Target, the intracellular sulfur oxidation protein DsrR from Gammaproteobacteria: MFKVTPAAAEQVRNAAKQGGTEGMALRLAAQKHADDTYDYRMGFDEASEDDIRITSKGIEIVMAPEYVPLLDNTTLDFVQLDDGDAQFVFINPDDANYTPPAN

Starting binder, a nanobody of 120 residues: EVQLAESGGGLVEPGGSLRLSCAASGRIDYSYRMGWGRQAPGKQRELVATITGFGRAKYVDSVKGRFTISRDNAKNTVYLQMNSLKPEDTAVYYCNAADLLNPPPLEESWGQGTQVTVSS

Backbone model:
């Protein structure tokens, strides 16, 4: 099941407050390529009737049913990089580009 | 980081229409809120229309029903269709981009603006 970390949930809540999108869900989509790399799309949106809805750490998450299997082993985290910048990362062991954090 | 270039402004009679375009130089992905602000002489700039990465639009009351914002993520372009224009719509119109999810917070980009004048 797709999950968010506490750090990612906090950042999503802060972003919604600052950007005026409180009450909107976090939409997730993914594409798996033939070489087993993944592309992820994420942003605020309103839920649709056909969406699968997930709640993780108090965050309402929506995705079309076709993306559920692609994201089933994925965790969204919010981490500080080596250069000091913070960003969202998708932790997905099924993604050929996945490299576990070394630092 | 994102650079924005507006076009489509001009002089139009009351009741007329204009279509503004905004080209972005960086990729505007699904986390970006795009928008249009305007600044009339002697007034503060105000956002009048915004659109999320998945197409959800919001408008201020003074333009609802007359203005339509749209975006084409494949072309990195945002549009404002302005119908039933009034003299009070006269302003410099600015394209706006803000990433609503990724830090740093409050990182907004504004274009240089395009003049819209509604006059007889």
């Amino acid at each position: 099941m797709f999950k968010v970390t506490p750090a990612a949930a906090e950042q999503v809540r802060n972003a919604a407050k600052q950007g005026g999108t409180e009450g909107m869900a976090l939409r997730l989509a993914a594409q798996k390529h033939a070489d087993d790399t993944y592309d992820y799309r994420m942003g605020f949106d309103e839920a649709s009737e056909d969406d699968i809805r997930i709640t993780s750490k108090g965050i309402e998450i929506v995705m079309a049913p076709e993306y559920v299997p692609l994201l089933d082993n994925t965790t969204l985290d919010f981490v500080q990089l080596d250069d000091g910048d913070a960003q969202f990362v998708f932790i997905n062991p099924d993604d050929a580009n996945y490299t576990p954090p070394a630092n | 980081e994102v650079q924005l270039a507006e076009s489509g402004g001009g002089l139009v009679e009351p009741g007329g229409s204009l279509r503004l375009s905004c080209a972005a130089s960086g990729r505007i992905d699904y986390s970006y809120r795009m928008g249009w602000g305007r600044q009339a002489p002697g007034k503060q700039r105000e956002l009048v229309a915004t659109i999320t990465g998945f197409g959800r639009a919001k408008y201020v009351d003074s333009v609802k029903g007359r203005f339509t914002i749209s975006r084409d993520n494949a072309k990195n372009t945002v549009y404002l269709q302005m119908n039933s224009l009034k003299p009070e719509d006269t302003a410099v119109y600015y394209c706006n981009a803000a990433d609503l999810l990724n830090p740093p917070p409050l990182e907004e980009s504004w274009g240089q603006g395009t003049q819209v004048t509604v006059s007889s």

The site on DsrR spans a helix bearing Q11, A15, Q18 and G19, loop residues T21, M24 and E46, and several strands. The strands supply hydrophobic side chains, including M42, F44, F78 and F88, and the charged R27, R41 and D45. Numbering is sequential along each chain, with no antibody scheme. Every structure and binding outcome here comes from prediction, and none from measurement.

The first mutant is Y30V, in the binder's CDR1, where the tyrosine lies against target R41 and hydrogen-bonds to it. The substitution is predicted to be roughly binding-neutral and is not kept. Valine only grazes the target, but binder D29 gains a salt bridge to target R41, which may compensate.

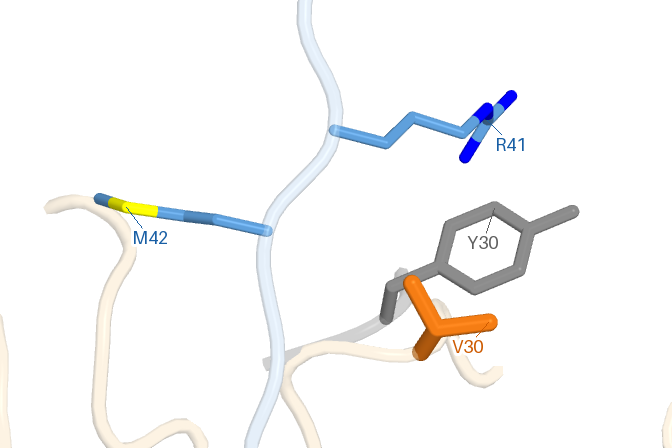
Y30V beside target R41 and M42, with the old side chain in gray, the new one in orange and target residues in blue. These views use one predicted model apiece and draw its polar contacts as dashes; only those that persist from model to model count as bonds in the text.

F54L changes a CDR2 phenylalanine that rests on target R27, M42, G43 and D45. Engineered into the starting design, it greatly loosens predicted binding. No reliable pose emerges, so we can only infer that a branched side chain substitutes poorly for the flat ring.

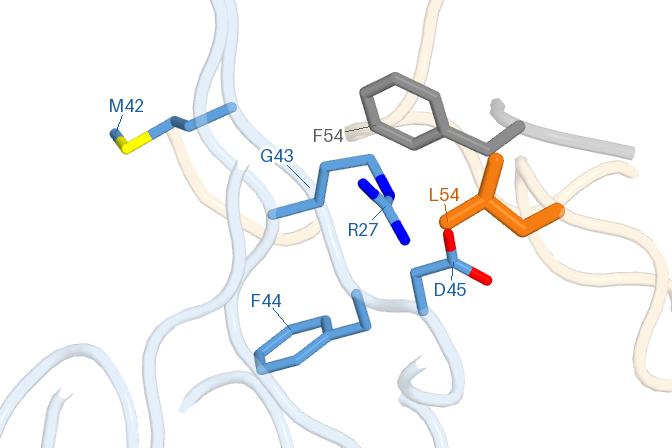
F54L with target R27, M42, G43, F44 and D45.

L100I alters a CDR3 leucine that touches target F44. This mutant about matches the starting design in the prediction and is set aside. Isoleucine keeps that contact, reaches target G19 and makes a backbone hydrogen bond to target Q18. Extra contacts need not mean a better design.

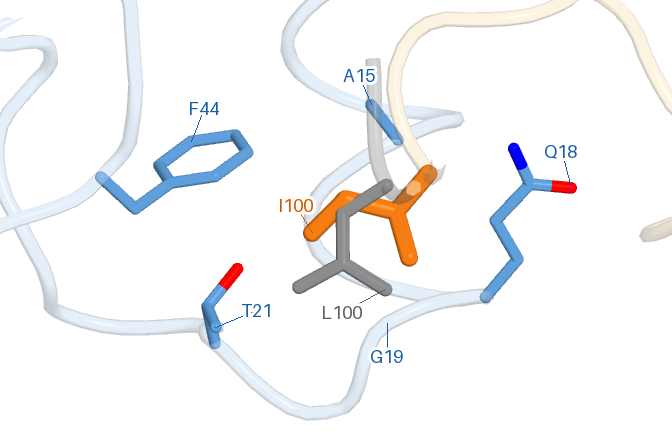
L100I with target A15, Q18, G19, T21 and F44.

L100V and P105G together replace that leucine and a proline lying against target Q18. The pair is a predicted loss for binding. There is no trustworthy pose to explain it, and neither substitution can be blamed alone.

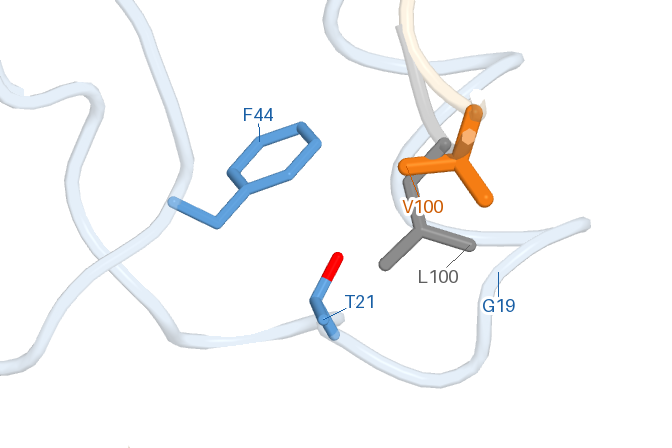
L100V with target G19, T21 and F44.

F54E puts a carboxylate where the ring meets target R27, M42, G43 and D45. Built into the starting design, it is expected to loosen binding severely. The pose is uncertain, but losing the ring and bringing negative charge near target D45 are both plausible costs.

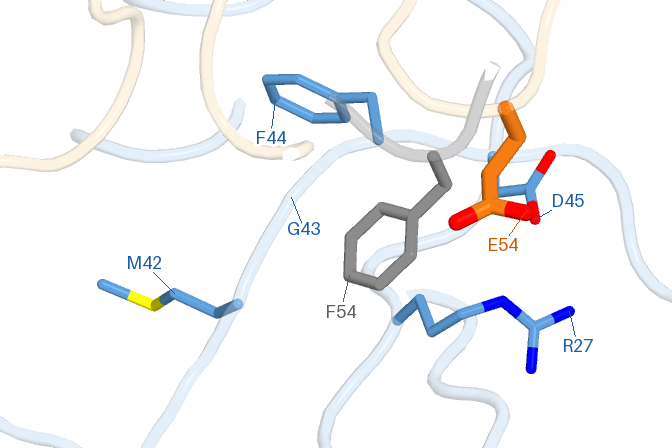
F54E with target R27, M42, G43, F44 and D45.

Y30L with R33E replaces the tyrosine on target R41 and an arginine that hydrogen-bonds to the backbone of target G19. This binder is predicted to underperform the starting design by a wide margin. With no dependable pose, the contacts offer no explanation.

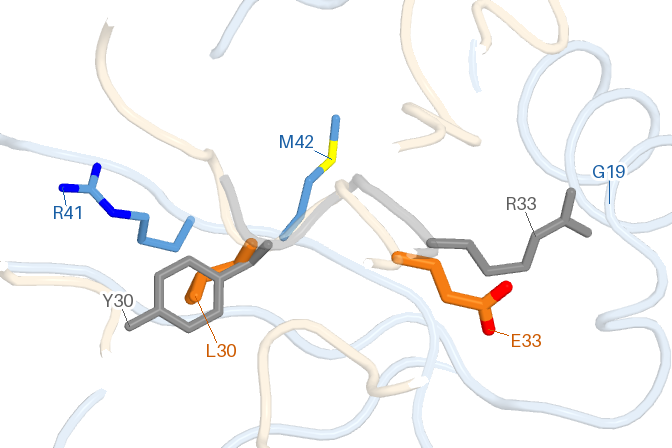
Y30L and R33E with target G19, R41 and M42.

Y30W with R56T changes the same tyrosine and a CDR2 arginine that forms salt bridges with target D45 and E46. The pair is a large predicted gain for binding and becomes the best design so far. Tryptophan stays against target R41. T56 touches target E46 and hydrogen-bonds to target D45, which also gains a hydrogen bond from binder T52. Short hydroxyl side chains may suit this carboxylate better than a long, flexible arginine, although this mutant alone cannot divide the credit.

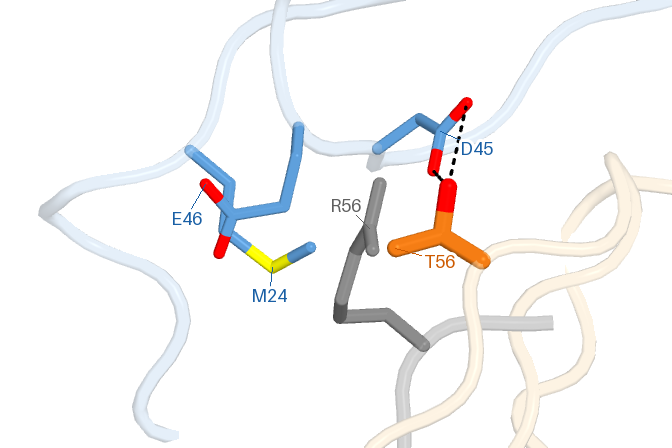
R56T with target M24, D45 and E46.

L100Q makes the leucine on target F44 polar. Engineered into the best design so far, it tightens modelled binding and is carried forward. Glutamine only brushes target A15, G19, T21 and F44, so the contacts do not account for the gain.

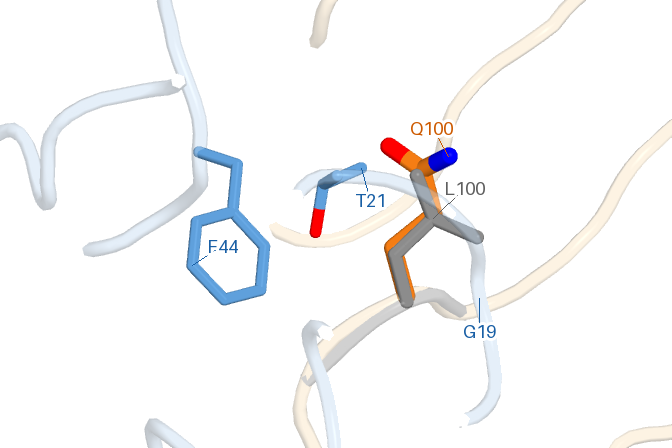
L100Q with target G19, T21 and F44.

S31Q with F54D changes a serine whose backbone hydrogen-bonds to that of target M42, and the ring that now covers target R27, R41, M42, G43 and D45. The mutant falls far short of the best design so far in predicted binding. The binder shifts: Q31 meets target R41, D54 moves to target M24, and both threonines lose their hydrogen bonds to target D45. Poor tolerance of an acid at position 54 would agree with F54E, though S31Q may contribute.

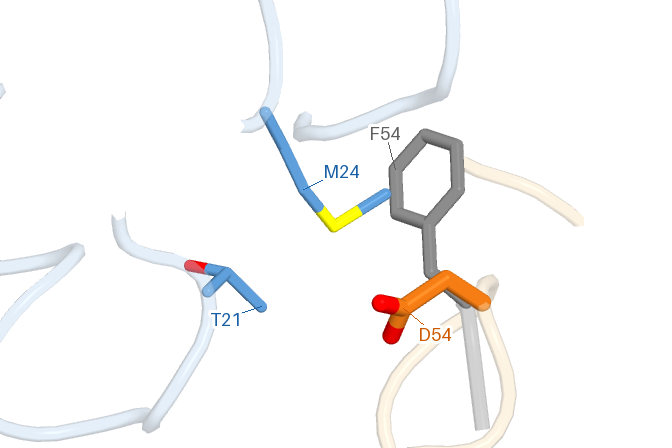
F54D with target T21 and M24, the old binder superimposed on the new pose.

L101V with P103Y alters two CDR3 residues: the leucine sits among target V12, L26, M42, F44 and F88, and the proline on target F78. The pair is a large computed loss for binding. Valine retains only target M42 and F88, tyrosine finds no stable partner, and binder S31 loses its backbone bond. Valine is probably too short for this hydrophobic pocket, but its effect is not isolated.

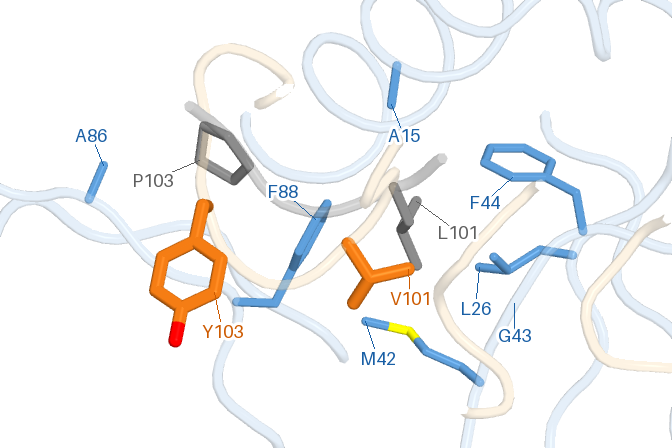
L101V and P103Y with target L26, M42, F44, A86 and F88.

F54H with L106Q replaces the phenyl ring on the strands around target G43 and a leucine against target Q18 and G19. Introduced into the best design so far, they sharply loosen predicted binding. Histidine touches target R27 and hydrogen-bonds to target D45, but gives up the ring's other contacts, while glutamine hardly reaches target Q18. Binder T52 loses its hydrogen bond, and binder K58 its salt bridge to target E46. Reduced nonpolar packing at either position could be responsible.

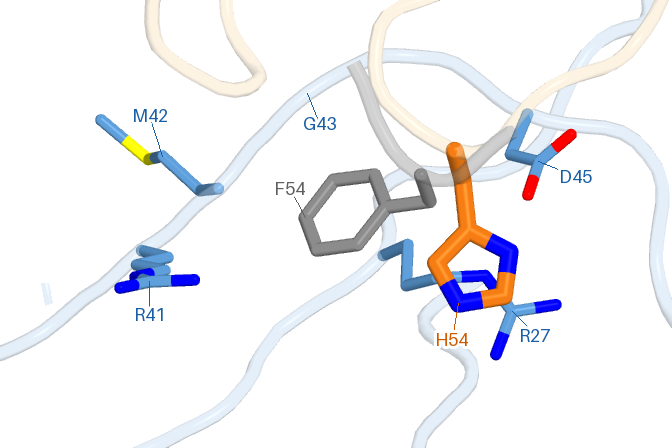
F54H with target R27, R41, M42, G43 and D45.

F54W with N102Y enlarges that same ring and an asparagine that skims target F88. This binder is predicted to underperform the best design so far. Yet tryptophan keeps the phenylalanine's partners and adds target A29, and tyrosine lies on target Q87 and F88. The contacts leave this loss unexplained.

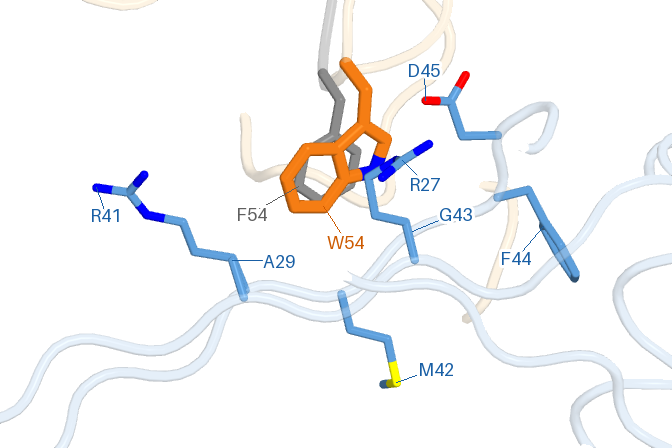
F54W with target R27, A29, R41, M42, G43, F44 and D45.

W30Y restores the original residue where tryptophan leans on target R41. It is about binding-neutral in the model, so W30 stays. Tyrosine leans on the same arginine, and the similarity suggests that R56T supplied most of the earlier paired gain.

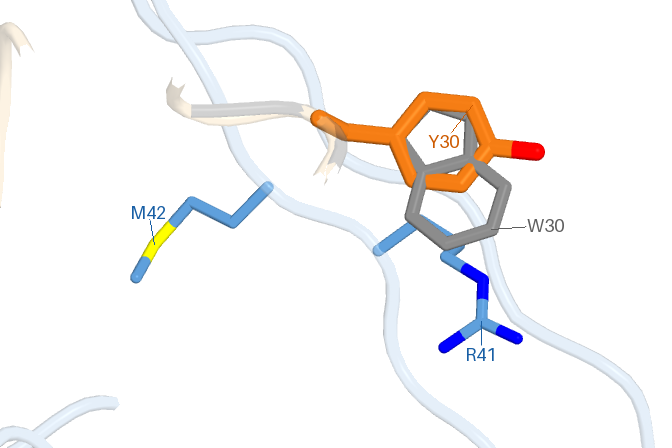
W30Y with target R41 and M42.

R33I with Q100H replaces an arginine now without a lasting target contact and the glutamine that brushes target A15, G19, T21 and F44. Added to the best design so far, the pair tightens predicted binding, and both are kept. Histidine settles against target G19 and F44, while isoleucine just reaches target T21. Firmer packing by the histidine ring may help, as may removal of an idle charge.

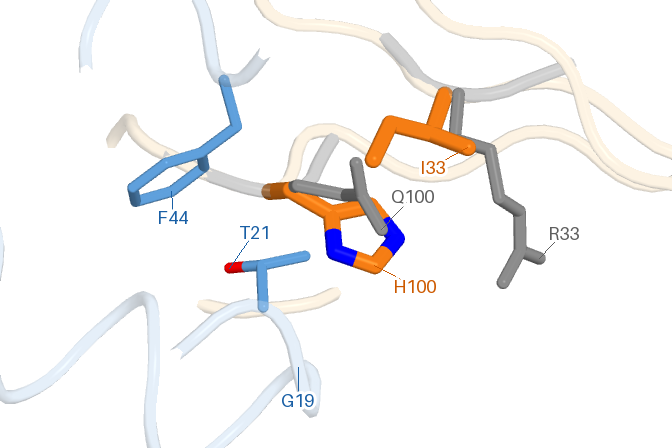
Q100H and R33I with target G19, T21 and F44.

W30Q, S31Y, F54W and P103V come together, changing residues that contact, respectively, target R41, the M42 backbone, the patch around G43, and F78. The mutant is expected to bind far less well than the best design so far. No credible pose is found, and the cause cannot be assigned to any one substitution.

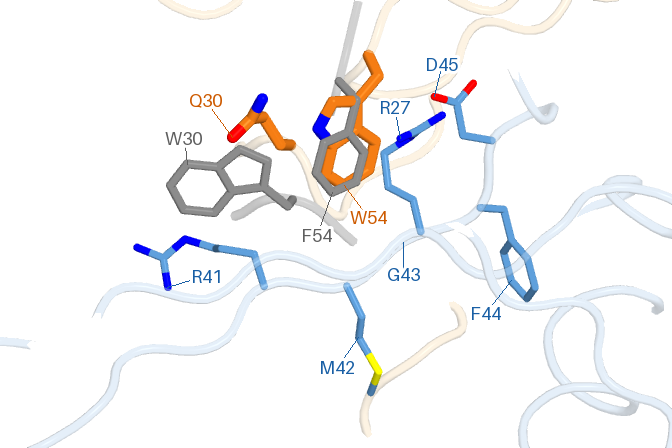
F54W and W30Q with target R27, R41, M42, G43, F44 and D45.

L101D with P103R puts charges in place of the leucine in the target's hydrophobic pocket and the proline on target F78. This is a large predicted loss for binding. Aspartate merely grazes target F88, arginine does the same at target A86, and binder S31 again loses its backbone bond. Burying a charge costs hydration, which a nonpolar surface is unlikely to repay.

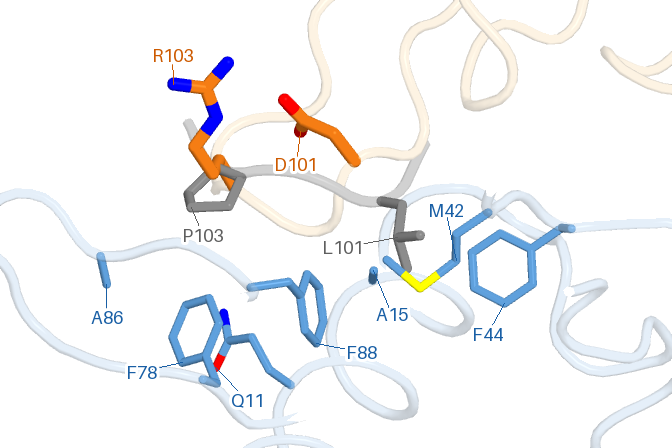
L101D and P103R with target M42, F44, F78, A86 and F88.

W30Y, N102A, P105G and L106P are combined next. The tryptophan rests on target R41, the asparagine and proline lightly touch target F88 and Q18 respectively, and the leucine lies on target Q18 and G19. Engineered into the best design so far, the set tightens predicted binding and is kept. Y30 holds target R41, A102 has no steady contact, G105 skims target Q11 and Q18, and P106 covers target A15, Q18 and G19. Binder I33, H100 and P103 gain packing on target M24, T21 and A86 respectively, while L101 loses target V12, L26 and its backbone bond to Q11. Moving the proline may reshape CDR3 to fit the helix, though no single substitution can claim the gain.

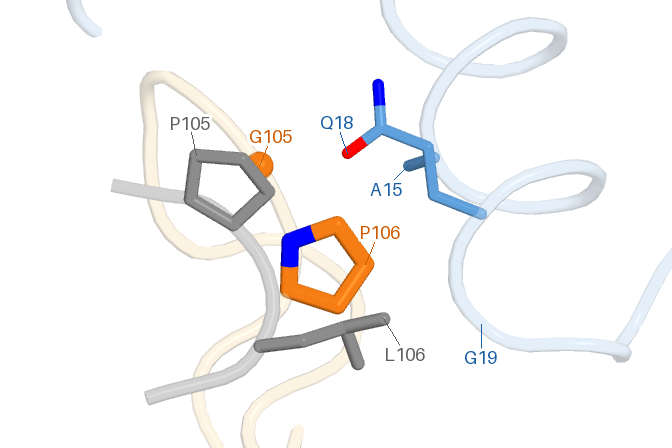
L106P and P105G with target A15, Q18 and G19.

This mutant is the best design overall and is predicted to bind far better than the starting nanobody, from which it differs by R33I, R56T, L100H, N102A, P105G and L106P.

Final sequence: EVQLAESGGGLVEPGGSLRLSCAASGRIDYSYIMGWGRQAPGKQRELVATITGFGTAKYVDSVKGRFTISRDNAKNTVYLQMNSLKPEDTAVYYCNAADHLAPPGPEESWGQGTQVTVSS

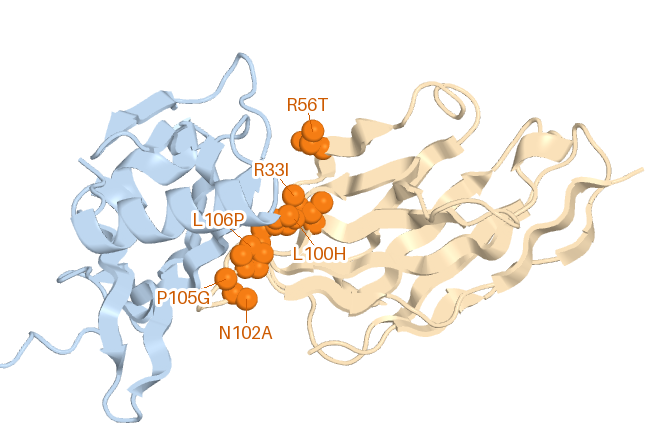
The final complex, with DsrR in pale blue, the nanobody in pale orange and side chains that differ from the start as orange spheres.

Against DsrR, the predictions favor a binder with two hydrophobic anchors: phenylalanine at 54, across target R27, R41, M42, G43 and D45, and leucine at 101, against target M42, F44 and F88, supported by P103 on target F78 and A86. The evidence for 101 and 103 comes only from combined substitutions. Around these anchors, they favor threonines at 52 and 56 for target D45, lysine at 58 for target E46, and an intact backbone bond from S31 to target M42. Position 30 accepts tyrosine or tryptophan, and valine in the starting design. Position 100 does well with glutamine or, alongside I33, histidine, and the target helix is well served by P106 in a loop that also carries A102 and G105.

The predictions argue against replacing F54, even with another aromatic, since every mutant that does so fares worse. They also disfavor shortening or charging L101 while putting a bulky or charged residue at 103, and they give no reason to choose a side chain just because it touches more of the target.